The target is a DUF5675 domain-containing protein, or possibly a single domain of one. The site considered here is a patch of strands, bordered by loops and a stretch of helix.

Target sequence: MELTLKRIARRDNYTIGRLEADGEYVCDTLEPTWRDIGRGRPGRKVPGRTAIPEGRYPVVITYSPRFKKWLPLLLHVPMFEGIRIHAGNTAEDTAGCILVGENLKPGMVLNSNAWVHRLKQKIVAAKERGEGVWISIDNG

Starting design, a helical minibinder of 68 residues: DDDDEDEEMFEFFKRLKRRNAARAGASPEFLERLMRAMMNGEKVSEEEERLYREAMARAQLPPHEYNQ

Co-folded model of the target and the binder:
């Protein structure tokens, strides 16, 4: 299963994107400020306030003692550790993780818990079929 | 609710471990005990949590994708 996160709005304090699974729209995303921090790029990571670099990352589900939930985890993200997809409403609810939901208000995603649950079900179904799960992050 | 989802996820990972035990790099019994401890709120060391995450990652990727 190929997840695609296409960043469609980059603001001073947050980044809005659209999430697709195998070419089908799933929900919207919210991340911290986008900075041009990839290899050879001029930007600088601000710890806890920077969106992850573009790239293609494996996705697994593990139990998080911090969140007391089974959550998606992105592997091999340069300069970052522990990047998950989890529930939250604003950029202040993330230090680099990807929030999911409905971008019906500026700088927010709504109904986030329900969309995390639905996304986890899609990921589990793919892994039950023996498929790998990947997310591609695209700056638009 | 959350308890039902946690049990479904735990059972899913038990099935996944059986299919991919050799790739996990740790015994299925050890990984199960560690998962149960974390889900029950027992404190685990940072090293144990890291080993768990690495083993679960290895168990969830098809072999050809992991070593690409």
């Amino acid at each position: 299963m190929e997840l695609t996160l296409k960043r469609i709005a980059r603001r001073d304090n947050y980044t809005i994107g659209r999430l697709e699974a195998d070419g089908e729209y799933v929900c919207d995303t919210l991340e911290p400020t986008w900075r041009d921090i990839g290899r050879g790029r001029p930007g600088r990571k601000v710890p806890g306030r920077t969106a992850i670099p573009e790239g293609r990352y494996p996705v697994v589900i593990t139990y998080s003692p911090r969140f007391k939930k089974w959550l998606p985890l992105l592997l091999h993200v340069p300069m970052f550790e522990g990047i998950r997809i989890h529930a939250g409403n604003t950029a202040e609810d993330t230090a680099g993780c990807i929030l999911v939901g409905e971008n019906l208000k500026p700088g927010m995603v709504l109904n986030s818990n329900a969309w995390v649950h639905r996304l986890k079900q899609k990921i589990v179904a793919a892994k039950e079929r023996g498929e790998g799960v990947w997310i591609s992050i695209d700056n638009g | 609710d959350d308890d039902d989802e946690d049990e479904e996820m735990f059972e899913f990972f038990k099935r996944l471990k059986r299919r991919n035990a050799a790739r996990a790099g740790a015994s299925p019994e050890f990984l199960e005990r560690l998962m149960r401890a974390m889900m029950n709120g027992e404190k685990v060391s940072e090293e144990e949590e890291r080993l768990y995450r690495e083993a679960m990652a290895r168990a969830q990727l098809p072999p050809h994708e992991y070593n690409q």

The target's strands contribute residues such as Val60, Ile61, Tyr63, Trp70 and Trp134, and its helix adds His117, Lys120, Val124, Lys127 and Glu128. All structures and changes in binding described here were predicted, not measured. Each mutant was made from the best design so far, called the parent, and compared with it. The first parent, the starting design, could not be placed on the target with confidence.

Think of Glu5→Arg + Phe12→Trp as a neutral pair of swaps for predicted binding. On the binder's first helix, Arg5 lay against the target's His117. Trp12 settled among the target's Ile61, Val124, Lys127 and Glu128, and hydrogen-bonded to the last of these. The contacts looked plausible but brought no advantage, so the parent stayed.

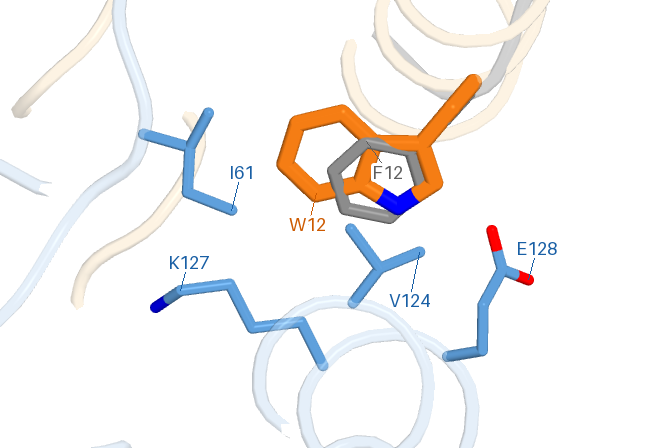
Phe12→Trp, with the old side chain in gray, the new one in orange, and the target's Ile61, Val124, Lys127 and Glu128 in blue. These views use one predicted model apiece and draw its polar contacts as dashes; some don't hold up in repeat predictions, and the text doesn't count them.

The note on Glu49→Arg + Pro62→Ser: it seemed to hurt predicted binding. One swap reversed a charge on the binder's third helix, and the other took a rigid proline out of its tail loop. Neither parent nor mutant had a reliable placement, so contacts could not explain the drop. The mutant was discarded.

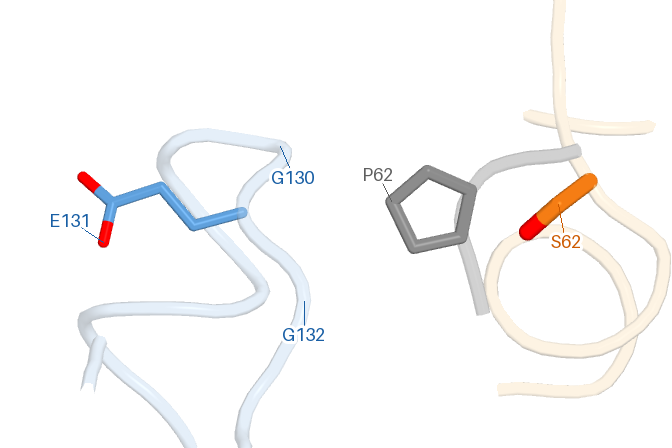
Pro62→Ser, with the target's Gly130, Glu131 and Gly132.

Here's the takeaway for Pro62→Asn + Glu65→Asp: modelled binding held steady. In the binder's tail, Asn62 grazed the target's Gly130, and Asp65 rested on the target's Trp134. These small polar side chains apparently offered too little to anchor the design, and neither was kept.

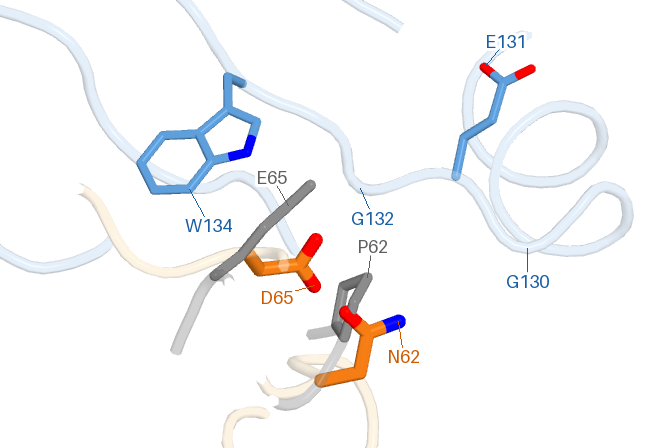
Pro62→Asn + Glu65→Asp, with the target's Gly130, Glu131, Gly132 and Trp134.

The next mutant tried Arg19→Glu + Met38→Leu + Leu61→His; binding stayed level, per the model. The swaps fell in the binder's first helix, second helix and tail, respectively. Its position on the target remained uncertain, leaving no contacts to interpret, and the starting design continued as parent.

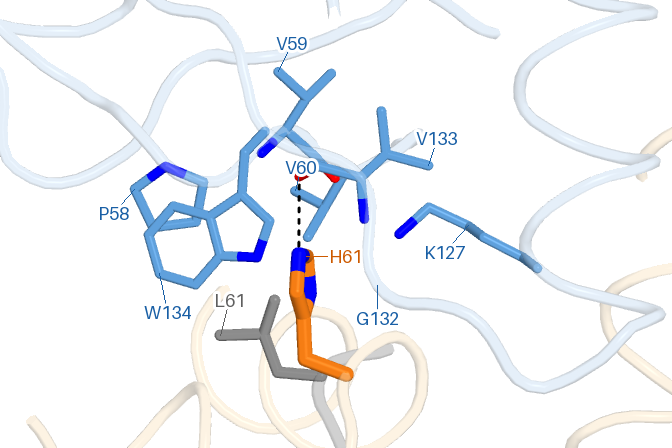
Leu61→His, with target residues including Pro58, Val60, Lys127 and Trp134.

Think of Asp6→Asn + Met38→Gln as a large upgrade to predicted binding. The binder now had a definite position. Asn6, on its first helix, hydrogen-bonded to the backbone of the target's Lys68 and lay against the target's Trp70, to which its own backbone also hydrogen-bonded. Gln38, on the second helix, only brushed the target's Thr62, Tyr63 and Pro65.

Asparagine is about the size of aspartate, but it is uncharged and can donate a hydrogen bond to a backbone carbonyl. That makes it the likelier source of the gain, though the swaps were not tested apart. Both went into the new parent.

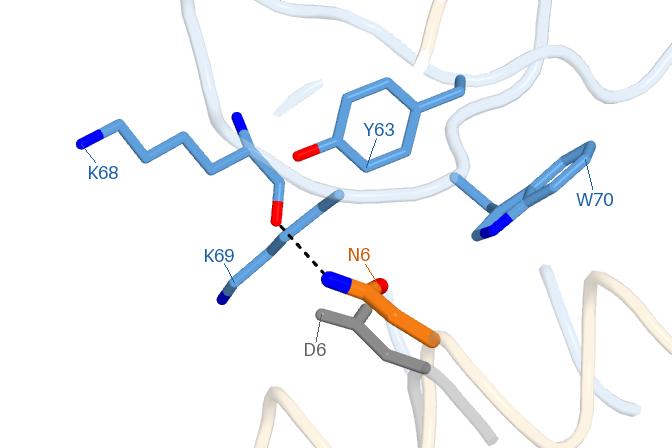
Asp6→Asn, with the target's Tyr63, Lys68, Lys69 and Trp70.

The note on Asn6→Tyr + Glu54→Lys: it seemed to hurt predicted binding badly. In the parent, Asn6 held the target's Lys68 and Trp70, while Glu54 on the third helix hydrogen-bonded to the target's His76. The mutant no longer docked convincingly. A tyrosine ring probably cannot reproduce a small amide's close fit against a strand, although the charge reversal may have contributed. The parent stayed.

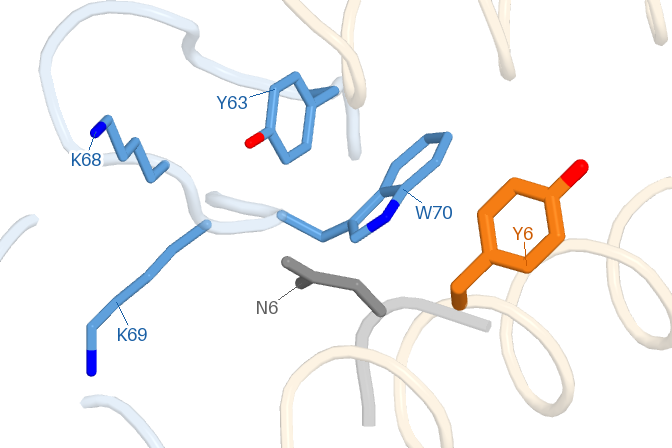
Asn6→Tyr, with the target's Tyr63, Lys68, Lys69 and Trp70.

The takeaway for Asn6→Tyr + Gln38→Lys + Tyr52→Leu: modelled binding deteriorated sharply. Again there was no trustworthy pose, and the mutant was dropped. The binder's Gln38 and Tyr52 had only skimmed the region around the target's Thr62, so suspicion fell mainly on the loss of Asn6, which this mutant shared with the previous one.

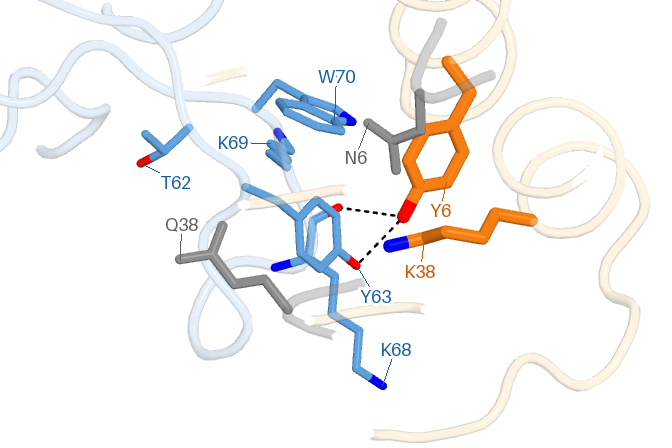
Asn6→Tyr + Gln38→Lys, with the target's Thr62, Tyr63, Lys68, Lys69 and Trp70.

Next came Leu16→Val + Glu54→Lys; binding dropped, per the model. Leu16, on the binder's first helix, had leaned on the target's Lys127, but the shorter valine made no lasting contact. Lys54 gave up the hydrogen bond to the target's His76. Elsewhere, the binder's Arg19 lost its bond to the backbone of the target's Glu128, while the binder's Gln60 gained one to the backbone of the target's Val59. Either swap could have been responsible, and neither was kept.

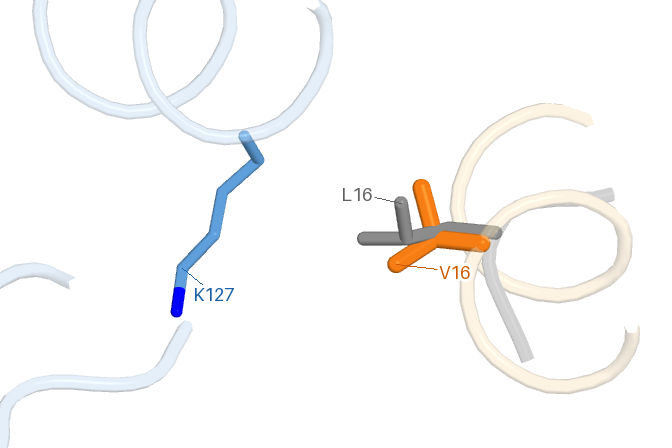
Leu16→Val, with the target's Lys127.

Think of Met9→Leu + Glu49→Met as an upgrade to predicted binding. On the binder's first helix, Met9 had touched the target's Trp70 and Val124, whereas Leu9 touched only Trp70. Binder position 49 stayed clear of the target, and the binder's Gln60 picked up contact with the target's Val133. Leucine is less flexible than methionine and may cost less to hold against an aromatic ring, but its share of the gain was not isolated. This mutant became the parent.

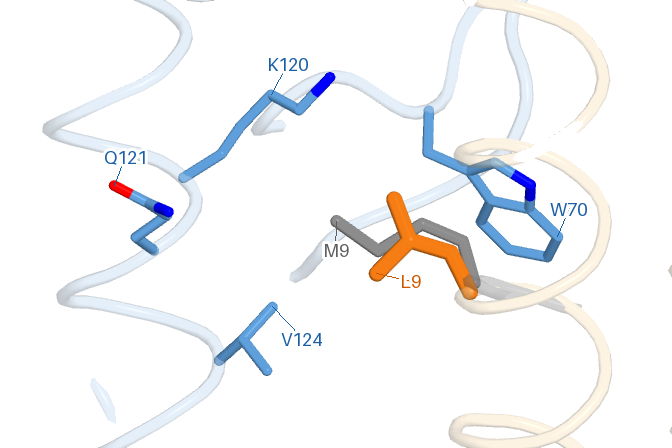
Met9→Leu, with the target's Trp70, Lys120, Gln121 and Val124.

The note on Asn6→Trp + Glu65→Leu: it seemed to hurt predicted binding severely. The binder lost its defined position. Its Glu65 had made no stable contact in the parent, so the likelier cause was once more a bulky ring replacing the amide that bonded to the target's Lys68 backbone. The parent was retained.

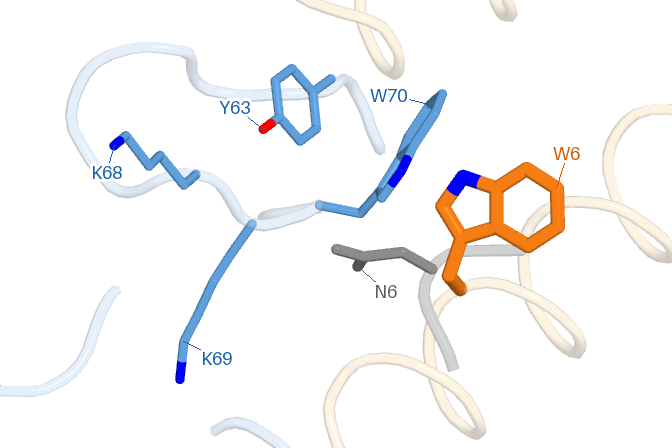
Asn6→Trp, with the target's Tyr63, Lys68, Lys69 and Trp70.

Here's the takeaway for Phe10→Lys + Asn40→Asp + Tyr52→Leu: computed binding deteriorated greatly. The mutant could not be placed reliably and was set aside. Phe10, on the binder's first helix, had rested on the target's Trp70, whereas the binder's Asn40 and Tyr52 had made little or no contact. Trading an aromatic ring for a charge beside Trp70 plausibly did harm, but the other swaps could also have disturbed the binder's fold.

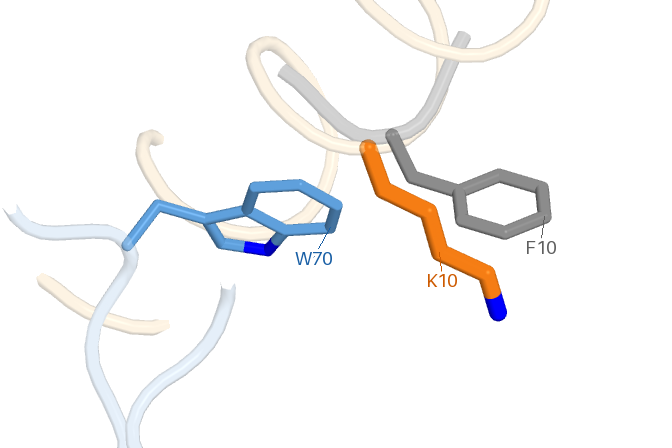
Phe10→Lys, with the target's Trp70.

The next mutant tried Glu8→Ala + Arg53→Ile; binding rose, per the model. On the binder's third helix, Ile53 kept arginine's contact with the target's Leu75 but gave up a salt bridge to the target's Glu81. The binder's Gln60 also left the target's Val133, and binder position 8 had no steady contact before or after. The contacts alone did not explain the gain. Isoleucine may suit a hydrophobic neighbor, and alanine may steady the first helix. Both swaps were carried forward.

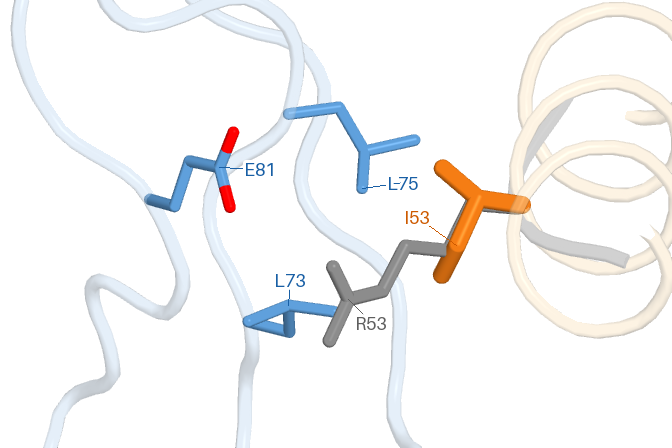
Arg53→Ile, with the target's Leu73, Leu75 and Glu81.

Think of Leu9→Met + Gln38→Met as a downgrade to predicted binding. Both restored methionines reached more of the target: Met9 added Lys120 and Val124 to Trp70, and Met38 added Pro65 to Tyr63. Other new contacts included a salt bridge from the binder's Asp2 to the target's Lys69. However, the binder's Leu16, Ile53 and Met56 came away from the target's Lys127, Leu75 and Val60, respectively. Extra reach in one place may have spoiled the fit in another, and the parent stayed.

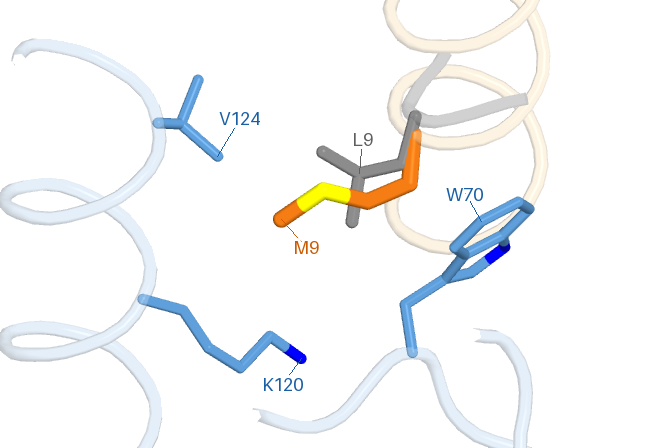
Leu9→Met, with the target's Trp70, Lys120 and Val124.

The note on Phe10→Lys + Glu54→Asp + Ala55→Gly: it seemed to hurt predicted binding. Lys10 still lay against the target's Trp70, Asp54 gained a hydrogen bond to the target's His76, and new salt bridges formed elsewhere. Among the losses, the binder's Phe13 left the target's Ile61, and its Gln38 left the target's Tyr63. Gly55 had no steady contact, but glycine tends to loosen helices. The polar gains apparently did not cover these costs, and the mutant was dropped.

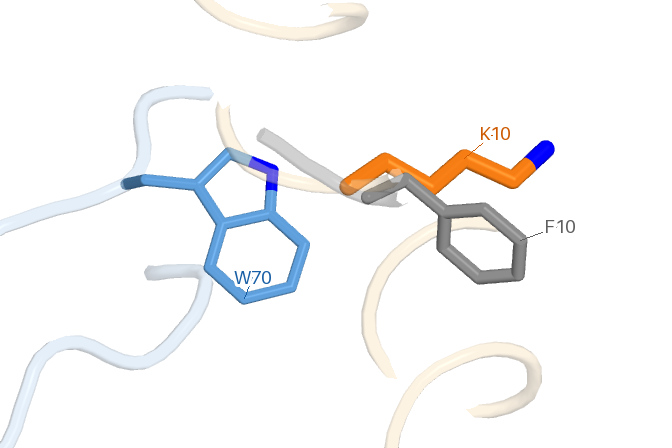
Phe10→Lys, with the target's Trp70.

The takeaway for Lys17→Leu + Asn20→His + Leu51→Ile: modelled binding improved. None of these positions, on the binder's first and third helices, held on to the target before or after, so the effect was presumably indirect. The binder's Gln60 now lay against the target's Val60, hydrogen-bonded to the backbone of the target's Ile61, and used its own backbone to bond with the target's Lys127. Meanwhile, the binder's Leu16 and Arg19 lost their contacts around the target's Lys127 and Glu128. All three swaps entered the parent.

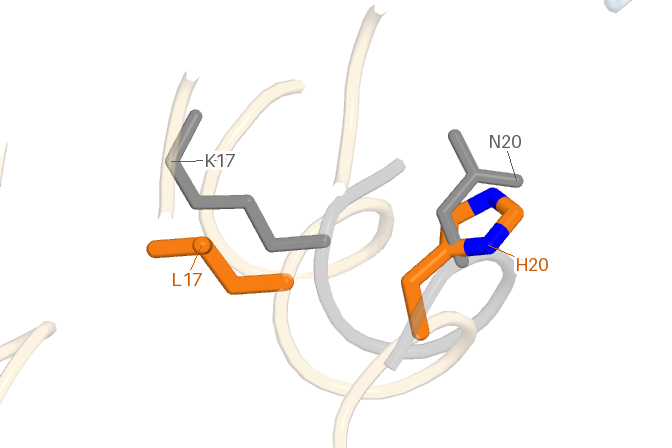
Lys17→Leu + Asn20→His, with no target residue close enough to be drawn.

Next came Phe10→Lys + Glu54→Asp; binding dropped, per the model. Lys10 kept the contact with the target's Trp70, and binder position 54 had no stable partner either way. The contacts thus offered no direct explanation, though lysine's thin chain probably covers a tryptophan less well than a phenyl ring does. Aspartate is also a poorer helix former than glutamate. Neither swap was kept.

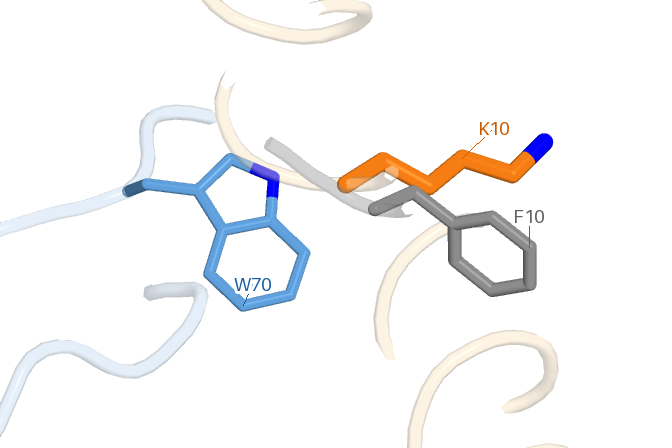
Phe10→Lys, with the target's Trp70.

Think of Asn6→Lys + Gln38→Trp as a large downgrade to predicted binding. Lys6 touched the target's Tyr63 and Trp70 and preserved the backbone bond to Trp70, but the hydrogen bond to the target's Lys68 backbone was gone. Trp38 sat more fully on the target's Tyr63 and Pro65, and the binder's third helix gained contacts too. The fall despite these additions again suggested that Asn6's particular fit mattered, though the bulky tryptophan may share the blame. The parent stayed.

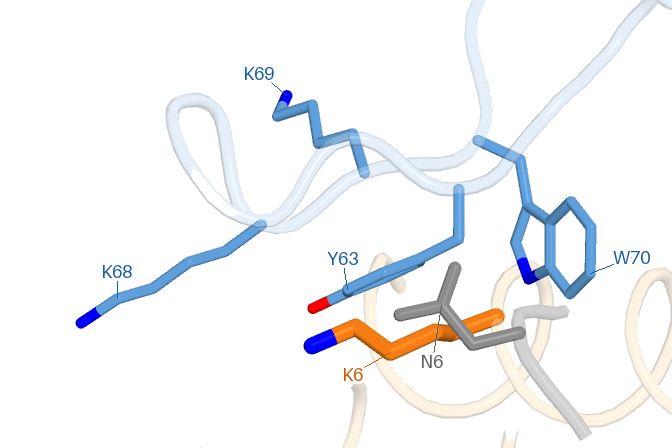
Asn6→Lys, with the target's Tyr63, Lys68, Lys69 and Trp70.

The note on Gln60→Leu + Glu65→Gln: it seemed to hurt predicted binding. In the binder's tail, Gln65 kept glutamate's hydrogen bond and packing with the target's Trp134. Leu60, on the third helix, still held the target's Lys127 but lost Val60 and the bond to Ile61's backbone, which a hydrocarbon side chain cannot make. The binder's Pro62 also left the target's Glu131, while its Tyr52 gained the target's Thr62. Losing the amide at position 60 was the likelier cause, and the mutant was discarded.

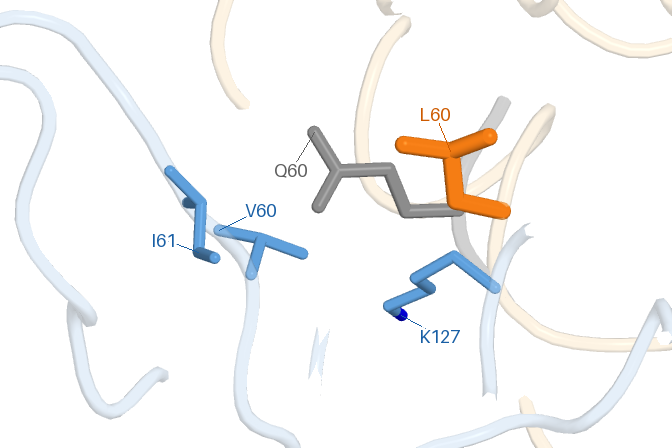
Gln60→Leu, with the target's Val60, Ile61 and Lys127.

The best design overall carried Asp6→Asn + Glu8→Ala + Met9→Leu + Lys17→Leu + Asn20→His + Met38→Gln + Glu49→Met + Leu51→Ile + Arg53→Ile. Its predicted binding was far better than the starting design's, and its interface was modelled with confidence.

Final sequence: DDDDENEALFEFFKRLLRRHAARAGASPEFLERLMRAQMNGEKVSEEEMRIYIEAMARAQLPPHEYNQ

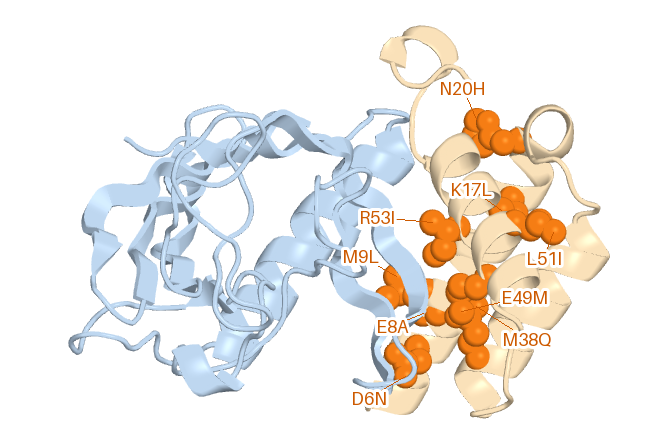
The whole final complex, with the target in pale blue, the binder in pale orange, and side chains that differ from the start as orange spheres.

The predictions favor a binder that surrounds the target's Trp70 and hydrogen-bonds to the nearby strand backbone. That means a small, neutral amide, asparagine, at binder position 6, with the binder's hydrophobic Leu9, Phe10, Phe13, Met35 and Met39 gathered around the tryptophan. Alongside, the binder's Leu9 and Phe12 cover the target's Val124, and its Glu5 pairs with the target's Lys120.

They also favor a second amide, the binder's Gln60, bonding to the backbone of the target's Ile61. In the final model, the binder's nonpolar Ile53 and Met56 rested on the target's Thr62, and its Leu61 and Glu65 met the target's Trp134.

The swaps to avoid, each seen only in combination with others, are aromatic rings or lysine at binder position 6, lysine at 10 and leucine at 60. Added contacts and salt bridges were no guarantee of better predicted binding, and positions away from the interface deserve attention too, since they may influence how the contacting residues sit.